Shaping a minibinder for a histidine phosphatase family protein

The target, a histidine phosphatase family protein: MKLIVIRHLAPLQGEGLCYGHTDLAVDAQANAQAAASLRASLPSFPVFSSPLQRCLSLASLLGRTVQTDDRLRELNFGDWEMQPWDRIDRADIDAWAADTVYYRPGGAESLLQMTTRVSAFLRTLQAQNLEGVILITHAGVLKILSQWEAAASDVDIAQRVASRDMRFSYGSCTQLDILM

The starting 63-residue minibinder: LLERLRRFYSDEELRRIILRNRARFAEWLRREAAERLGLDPAEVEEEVEEVARAVHLSIFADI

Structure prediction before any mutation:
Amino acid sequence: MKLIVIRHLAPLQGEGLCYGHTDLAVDAQANAQAAASLRASLPSFPVFSSPLQRCLSLASLLGRTVQTDDRLRELNFGDWEMQPWDRIDRADIDAWAADTVYYRPGGAESLLQMTTRVSAFLRTLQAQNLEGVILITHAGVLKILSQWEAAASDVDIAQRVASRDMRFSYGSCTQLDILM
Amino acid sequence: LLERLRRFYSDEELRRIILRNRARFAEWLRREAAERLGLDPAEVEEEVEEVARAVHLSIFADI
Repeated sequence: MKLIVIRHLAPLQGEGLCYGHTDLAVDAQANAQAAASLRASLPSFPVFSSPLQRCLSLASLLGRTVQTDDRLRELNFGDWEMQPWDRIDRADIDAWAADTVYYRPGGAESLLQMTTRVSAFLRTLQAQNLEGVILITHAGVLKILSQWEAAASDVDIAQRVASRDMRFSYGSCTQLDILM
Repeated sequence: LLERLRRFYSDEELRRIILRNRARFAEWLRREAAERLGLDPAEVEEEVEEVARAVHLSIFADI
């Protein structure tokens, strides 16, 4: 199954801040320009989006039916949400670094918990026998999708994500091939 | 400390080292400060910890 995965554009109020589930907006003109470019290049696949407005506002401009799925949201950073990264307790950053798979940033969601919900989403798509899908989502989900394998456990996938330096620009469009 | 180590390591190399040695990355930085830069590890301890946190955040903070 082909995945075409798009990371949302930079949010208006996010620079230097920790956010995941916080529902930040993107500049409407920037979204319109990105959507115009994507409409010209995207294949005729079903579209799924994170329900967060930085994703859904772009997805809604593609001129297609969009399905939302909560499992496509970014990591929930809990009590860290909207805090400047340099204001977060140093001991908590160190605990996160020492146990990247299981530690829950801000007390909410671990990388393993996020990996589990992303895996569940992909298995739902498998049941639909689709040639390909378009996903508008976040960098954390992109990292998991890039390491995902049907034969791997969620712990193994999360460990791969935790062990690799992966970078996806705002507005990036990445094609992945998932063997189901 | 980071700026001085960049003569020996790229940002990409430092990221690979932390990912391989997460539990011991600060200890590795202390050794490199002593061996390559001739610095007393006690004098750079705060910088070592700040670099280790900054490198982790550069990988896992999705900004």

The binder's fourth helix lies across a hydrophobic patch formed by target Trp85, Ile93, Trp96 and Ala97, with target Arg90 and Asp94 offering charges at the edge. Its second and third helices meet the target stretch from Ala162 to Arg167, and its tail reaches target Arg7. All structures and outcomes here are computed predictions, not measurements.

Is the H56F mutant worth pursuing for binding? Yes, it is predicted to bind far better and becomes the current lead. Histidine and phenylalanine both rest against target Trp96 and Ala97 from the fourth helix. Since the partners stay the same, the gain probably comes from a less polar ring suiting this greasy surface.

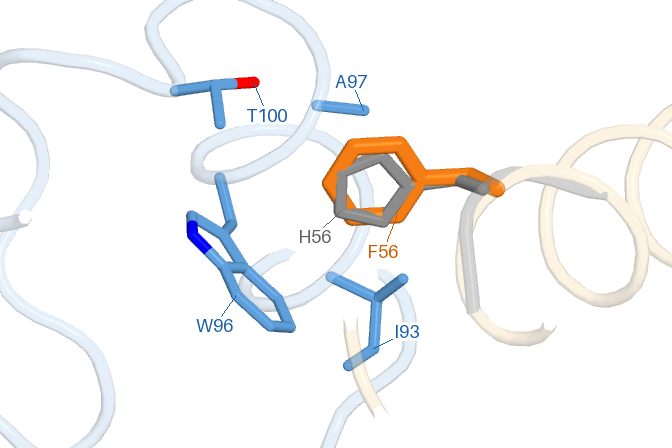
H56F beside target Trp96 and Ala97, with the old side chain gray, the new one orange and target residues blue. Each close-up shows one of several predicted models, with close polar atoms joined by dashes; the description keeps to bonds found in a majority of the models.

Do R53N, I59K and D62Y together strengthen or weaken the complex? They weaken the modelled complex greatly, and the binder cannot be placed reliably. In the current lead, Arg53 and Asp62 form salt bridges with target Asp94 and Arg7 respectively, while Ile59 leans on target Asp165. Removing both charge pairs could explain the loss, though no mutation is isolated.

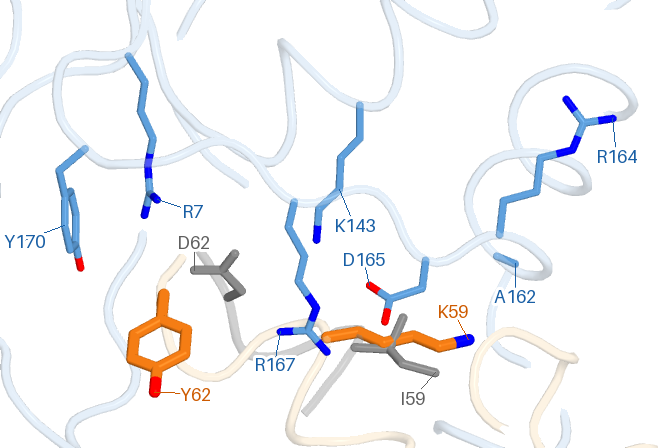
D62Y and I59K near target Arg7, Lys143 and Asp165.

Would E50R be an affinity-maturing change? No, it sharply erodes predicted affinity. Binder Glu50, on the fourth helix, pairs with target Arg90. Arginine finds no lasting partner there, presumably because the two positive charges repel, and binder Leu57 also loses contact with target Trp96.

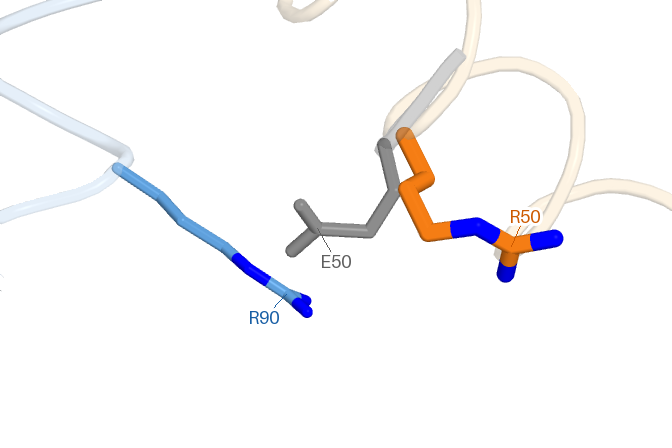
E50R with target Arg90.

Should L19K with E46D and F60L count as a gain-of-binding mutant? No, it is predicted to lose much binding. Binder Leu19, on the second helix, covers target Ser163, Arg164 and Asp165, whereas lysine keeps only Asp165. Leucine at binder position 60 misses target Ala162, and the shorter Asp46 gives up a glancing contact with target Arg90. The salt bridge from binder Arg15 to target Asp165 also disappears, so several losses may add up.

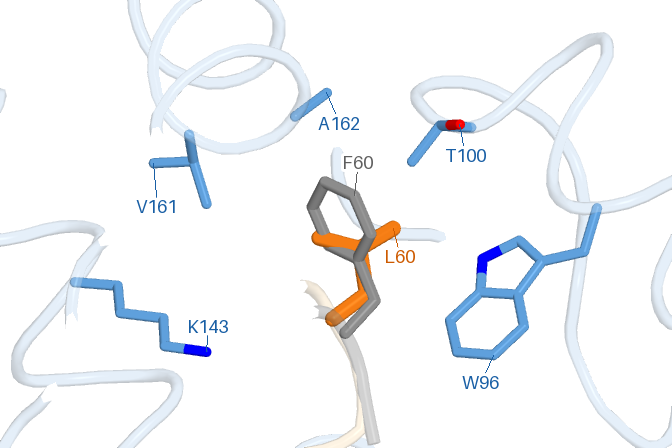
F60L among target Trp96, Thr100 and Ala162.

Will F60N let the binder engage the target more strongly? No, engagement is predicted to be much weaker. Binder Phe60, late in the fourth helix, spans target Trp96, Thr100 and Ala162, but asparagine reaches only Trp96. Binder Arg15, Leu19 and Arg22 lose some packing too. A small polar amide seems unable to fill the ring's space.

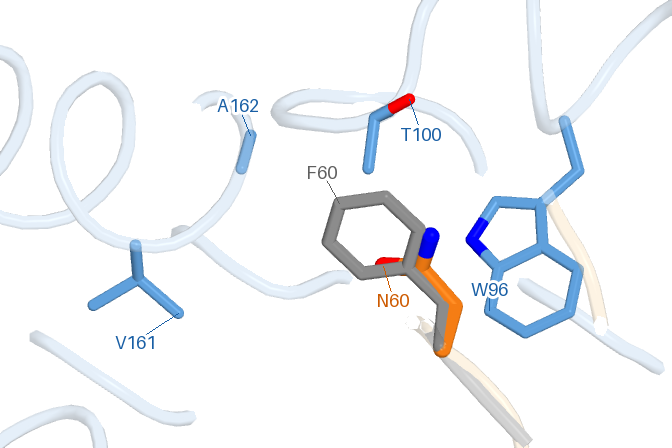
F60N with target Trp96, Thr100 and Ala162.

Is binding preserved in the mutant carrying R22Y, R53W and F56W? No, predicted binding is greatly reduced, and no trustworthy arrangement emerges. In the current lead, Arg22 on the third helix hydrogen-bonds to target Thr100 and the Ala162 backbone, and Arg53 pairs with target Asp94. Bulky aromatics may forfeit those links and crowd the patch where binder Phe56 sits.

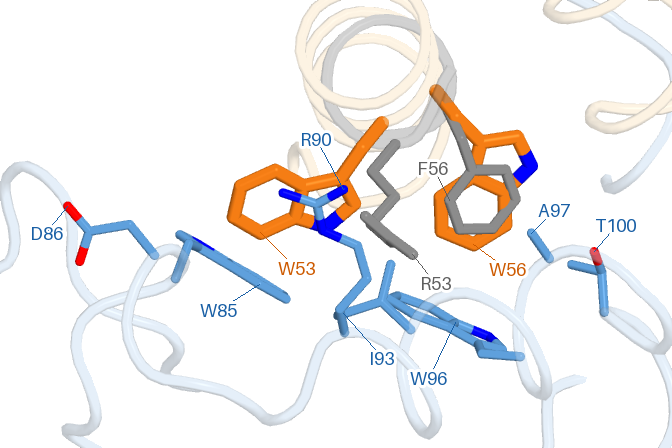
R53W and F56W facing target Arg90, Ile93 and Trp96.

Is the combination of L19R, E50R and I63Y worth pursuing? No, it is expected to bind far worse, and its placement is uncertain. E50R, already damaging alone, may be explanation enough. That leaves open the effects of charging binder Leu19 and of replacing the tail's Ile63, which lies against target Glu74 and Phe77.

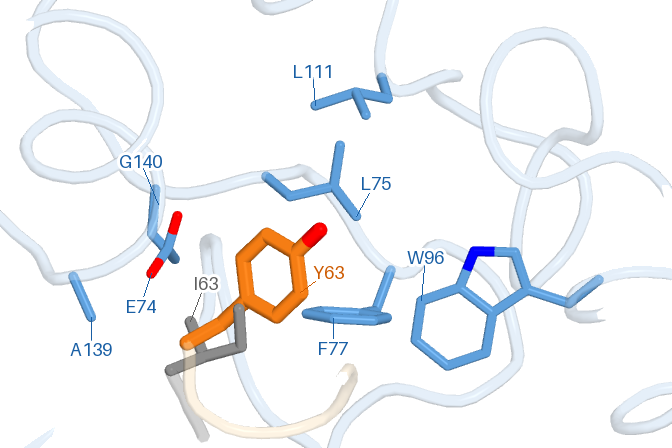
I63Y near target Glu74, Leu75 and Phe77.

Do I18Y, R24G and I63F together strengthen or weaken the complex? They strengthen it in the prediction, and all three join H56F in the current lead. Binder Ile63 touches target Glu74 and Phe77 and makes a backbone hydrogen bond to target Arg7. Phenylalanine instead settles among target Leu75, Phe77, Leu111 and Met114. Binder Tyr18 only grazes target Ala97, and position 24 has no stable contact before or after. Filling the hydrophobic pocket is the likeliest explanation, but I63F is not tested alone.

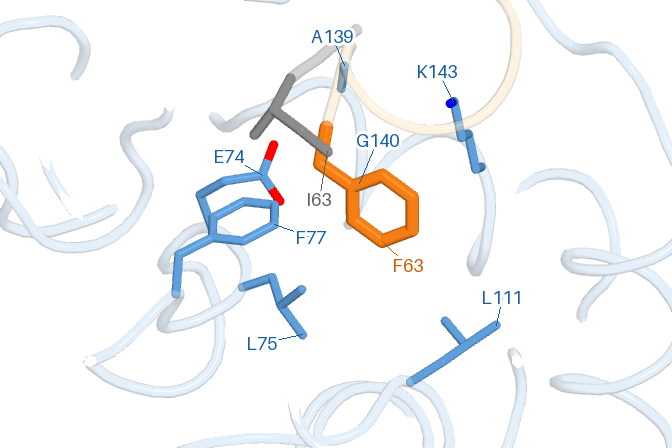
I63F among target Leu75, Phe77 and Leu111.

Would L19R with F56D and L57R mature affinity? No, computed affinity falls steeply, with no dependable model of the complex. Each mutation puts a charge in place of a hydrophobic contact. In the current lead, Phe56 and Leu57 together cover target Trp85, Ile93, Trp96 and Ala97, where burying charges is probably costly.

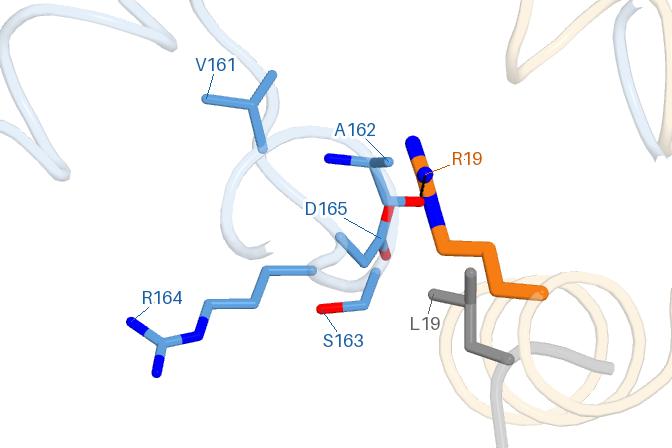
L19R beside target Ser163, Arg164 and Asp165.

Should A61M be considered a gain-of-binding mutation? No, its predicted effect is about neutral, so the current lead keeps Ala61. Both side chains touch target Trp85 from the end of the fourth helix, and methionine's extra length finds no new partner.

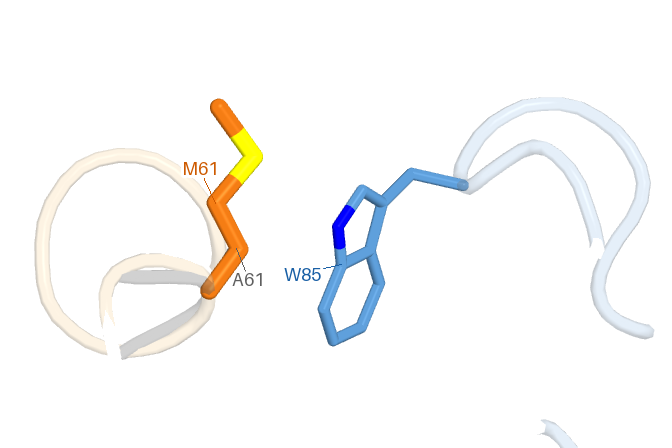
A61M next to target Trp85.

Will R22D, F60P and A61E let the binder engage more strongly? No, far less strongly by prediction, and the binding mode is unresolved. Aspartate cannot donate the side-chain hydrogen bonds available to binder Arg22, proline removes the Phe60 ring and may distort the helix, and glutamate brings a charge toward target Trp85. Any of these could contribute.

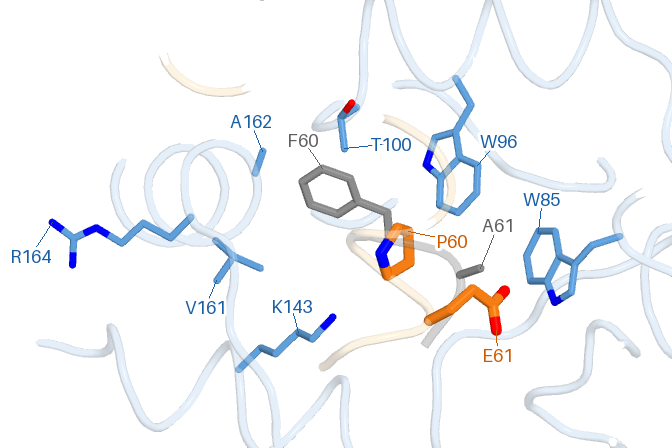
F60P and A61E laid onto the earlier design's pose, near target Trp85, Trp96 and Ala162.

Is binding preserved in the F56M mutant? No, predicted binding is reduced. Methionine still meets target Trp96 and Ala97 but lacks the contact with target Ile93 that Phe56 makes in the current lead. Taken with the starting histidine, this suggests the position benefits from being both nonpolar and ring-shaped.

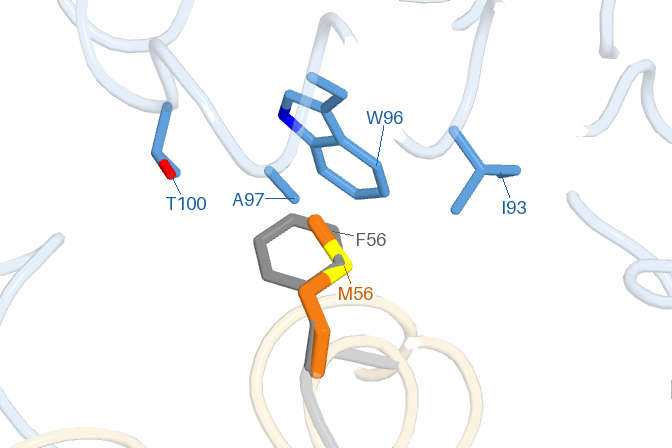
F56M with target Ile93, Trp96 and Ala97.

Is the mutant with R15D, F56L and L57F worth pursuing? No, it is predicted to bind far worse, and its contacts cannot be read with confidence. Binder Arg15, on the second helix, forms a salt bridge with target Asp165, which aspartate would probably repel. The other mutations stay hydrophobic but reshape the face against target Trp85, Ile93 and Trp96, so they may share responsibility.

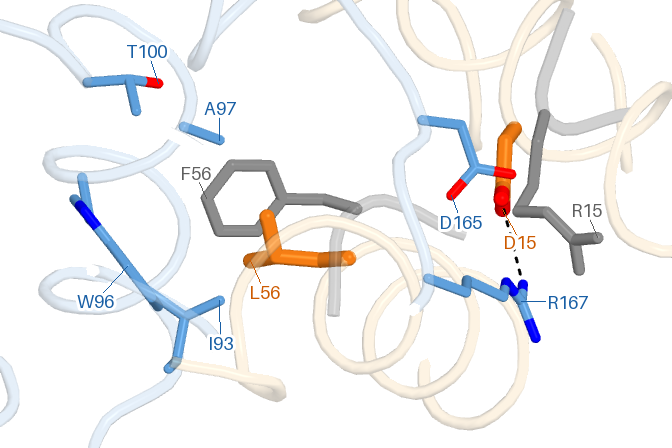
F56L and R15D with target Ile93, Trp96, Asp165 and Arg167.

Do R15W, F60Y and F63N strengthen or weaken the complex? They weaken the predicted complex greatly. Binder Trp15 still lies against target Asp165 and Arg167, but without the salt bridge. Binder Asn63 leaves the hydrophobic pocket for target Tyr19 and a backbone hydrogen bond to target Arg7. Binder Tyr60 keeps the ring's contacts and adds hydrogen bonds to the target backbone at Val161 and Ala162, so the other two mutations look the likelier causes.

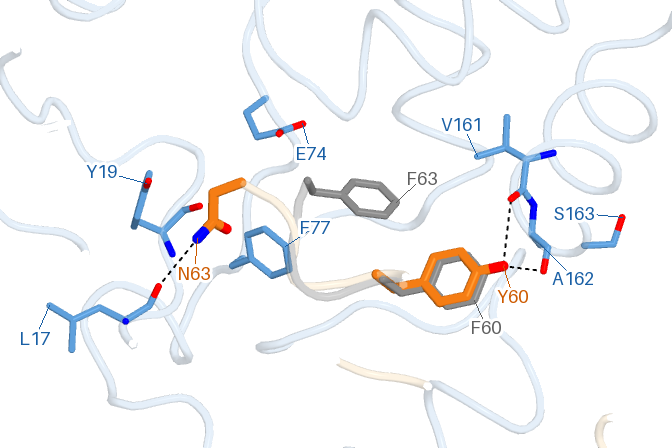
F63N and F60Y near target Tyr19, Phe77, Val161 and Ala162.

Would A61S be an affinity-maturing change? No, predicted affinity stays roughly flat, and alanine is kept. Serine touches target Trp85 as alanine and methionine do, suggesting that this position tolerates some variation in size and polarity.

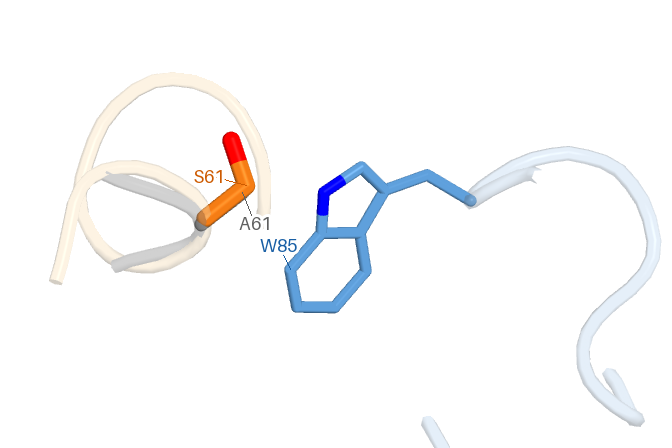
A61S beside target Trp85.

The best design overall carries I18Y, R24G, H56F and I63F. Its interface is modelled with confidence, and it is predicted to bind far better than the start.

Its sequence: LLERLRRFYSDEELRRIYLRNRAGFAEWLRREAAERLGLDPAEVEEEVEEVARAVFLSIFADF

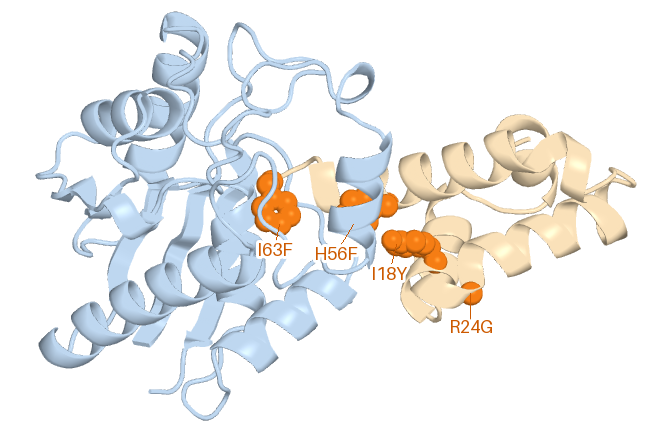
The whole final complex, with the target pale blue, the binder pale orange and side chains that differ from the start as orange spheres.

Against this target, the predictions favor a hydrophobic helix face: binder Phe56 over target Ile93, Trp96 and Ala97, Leu57 against target Trp85, and Phe60 reaching from target Trp96 to Ala162. They also favor an acidic residue at binder position 50, opposite target Arg90. Single mutations support the choices at 50, 56 and 60, and show position 61 to be fairly permissive.

Combined mutations suggest, less firmly, a nonpolar ring at binder position 63 for the pocket around target Phe77, leucine at 19, and the polar links made by binder Arg15, Arg22, Arg53 and Asp62. The predictions argue against reversing a paired charge, placing charges on the hydrophobic patch, or trading the phenylalanines at 56 and 60 for smaller side chains.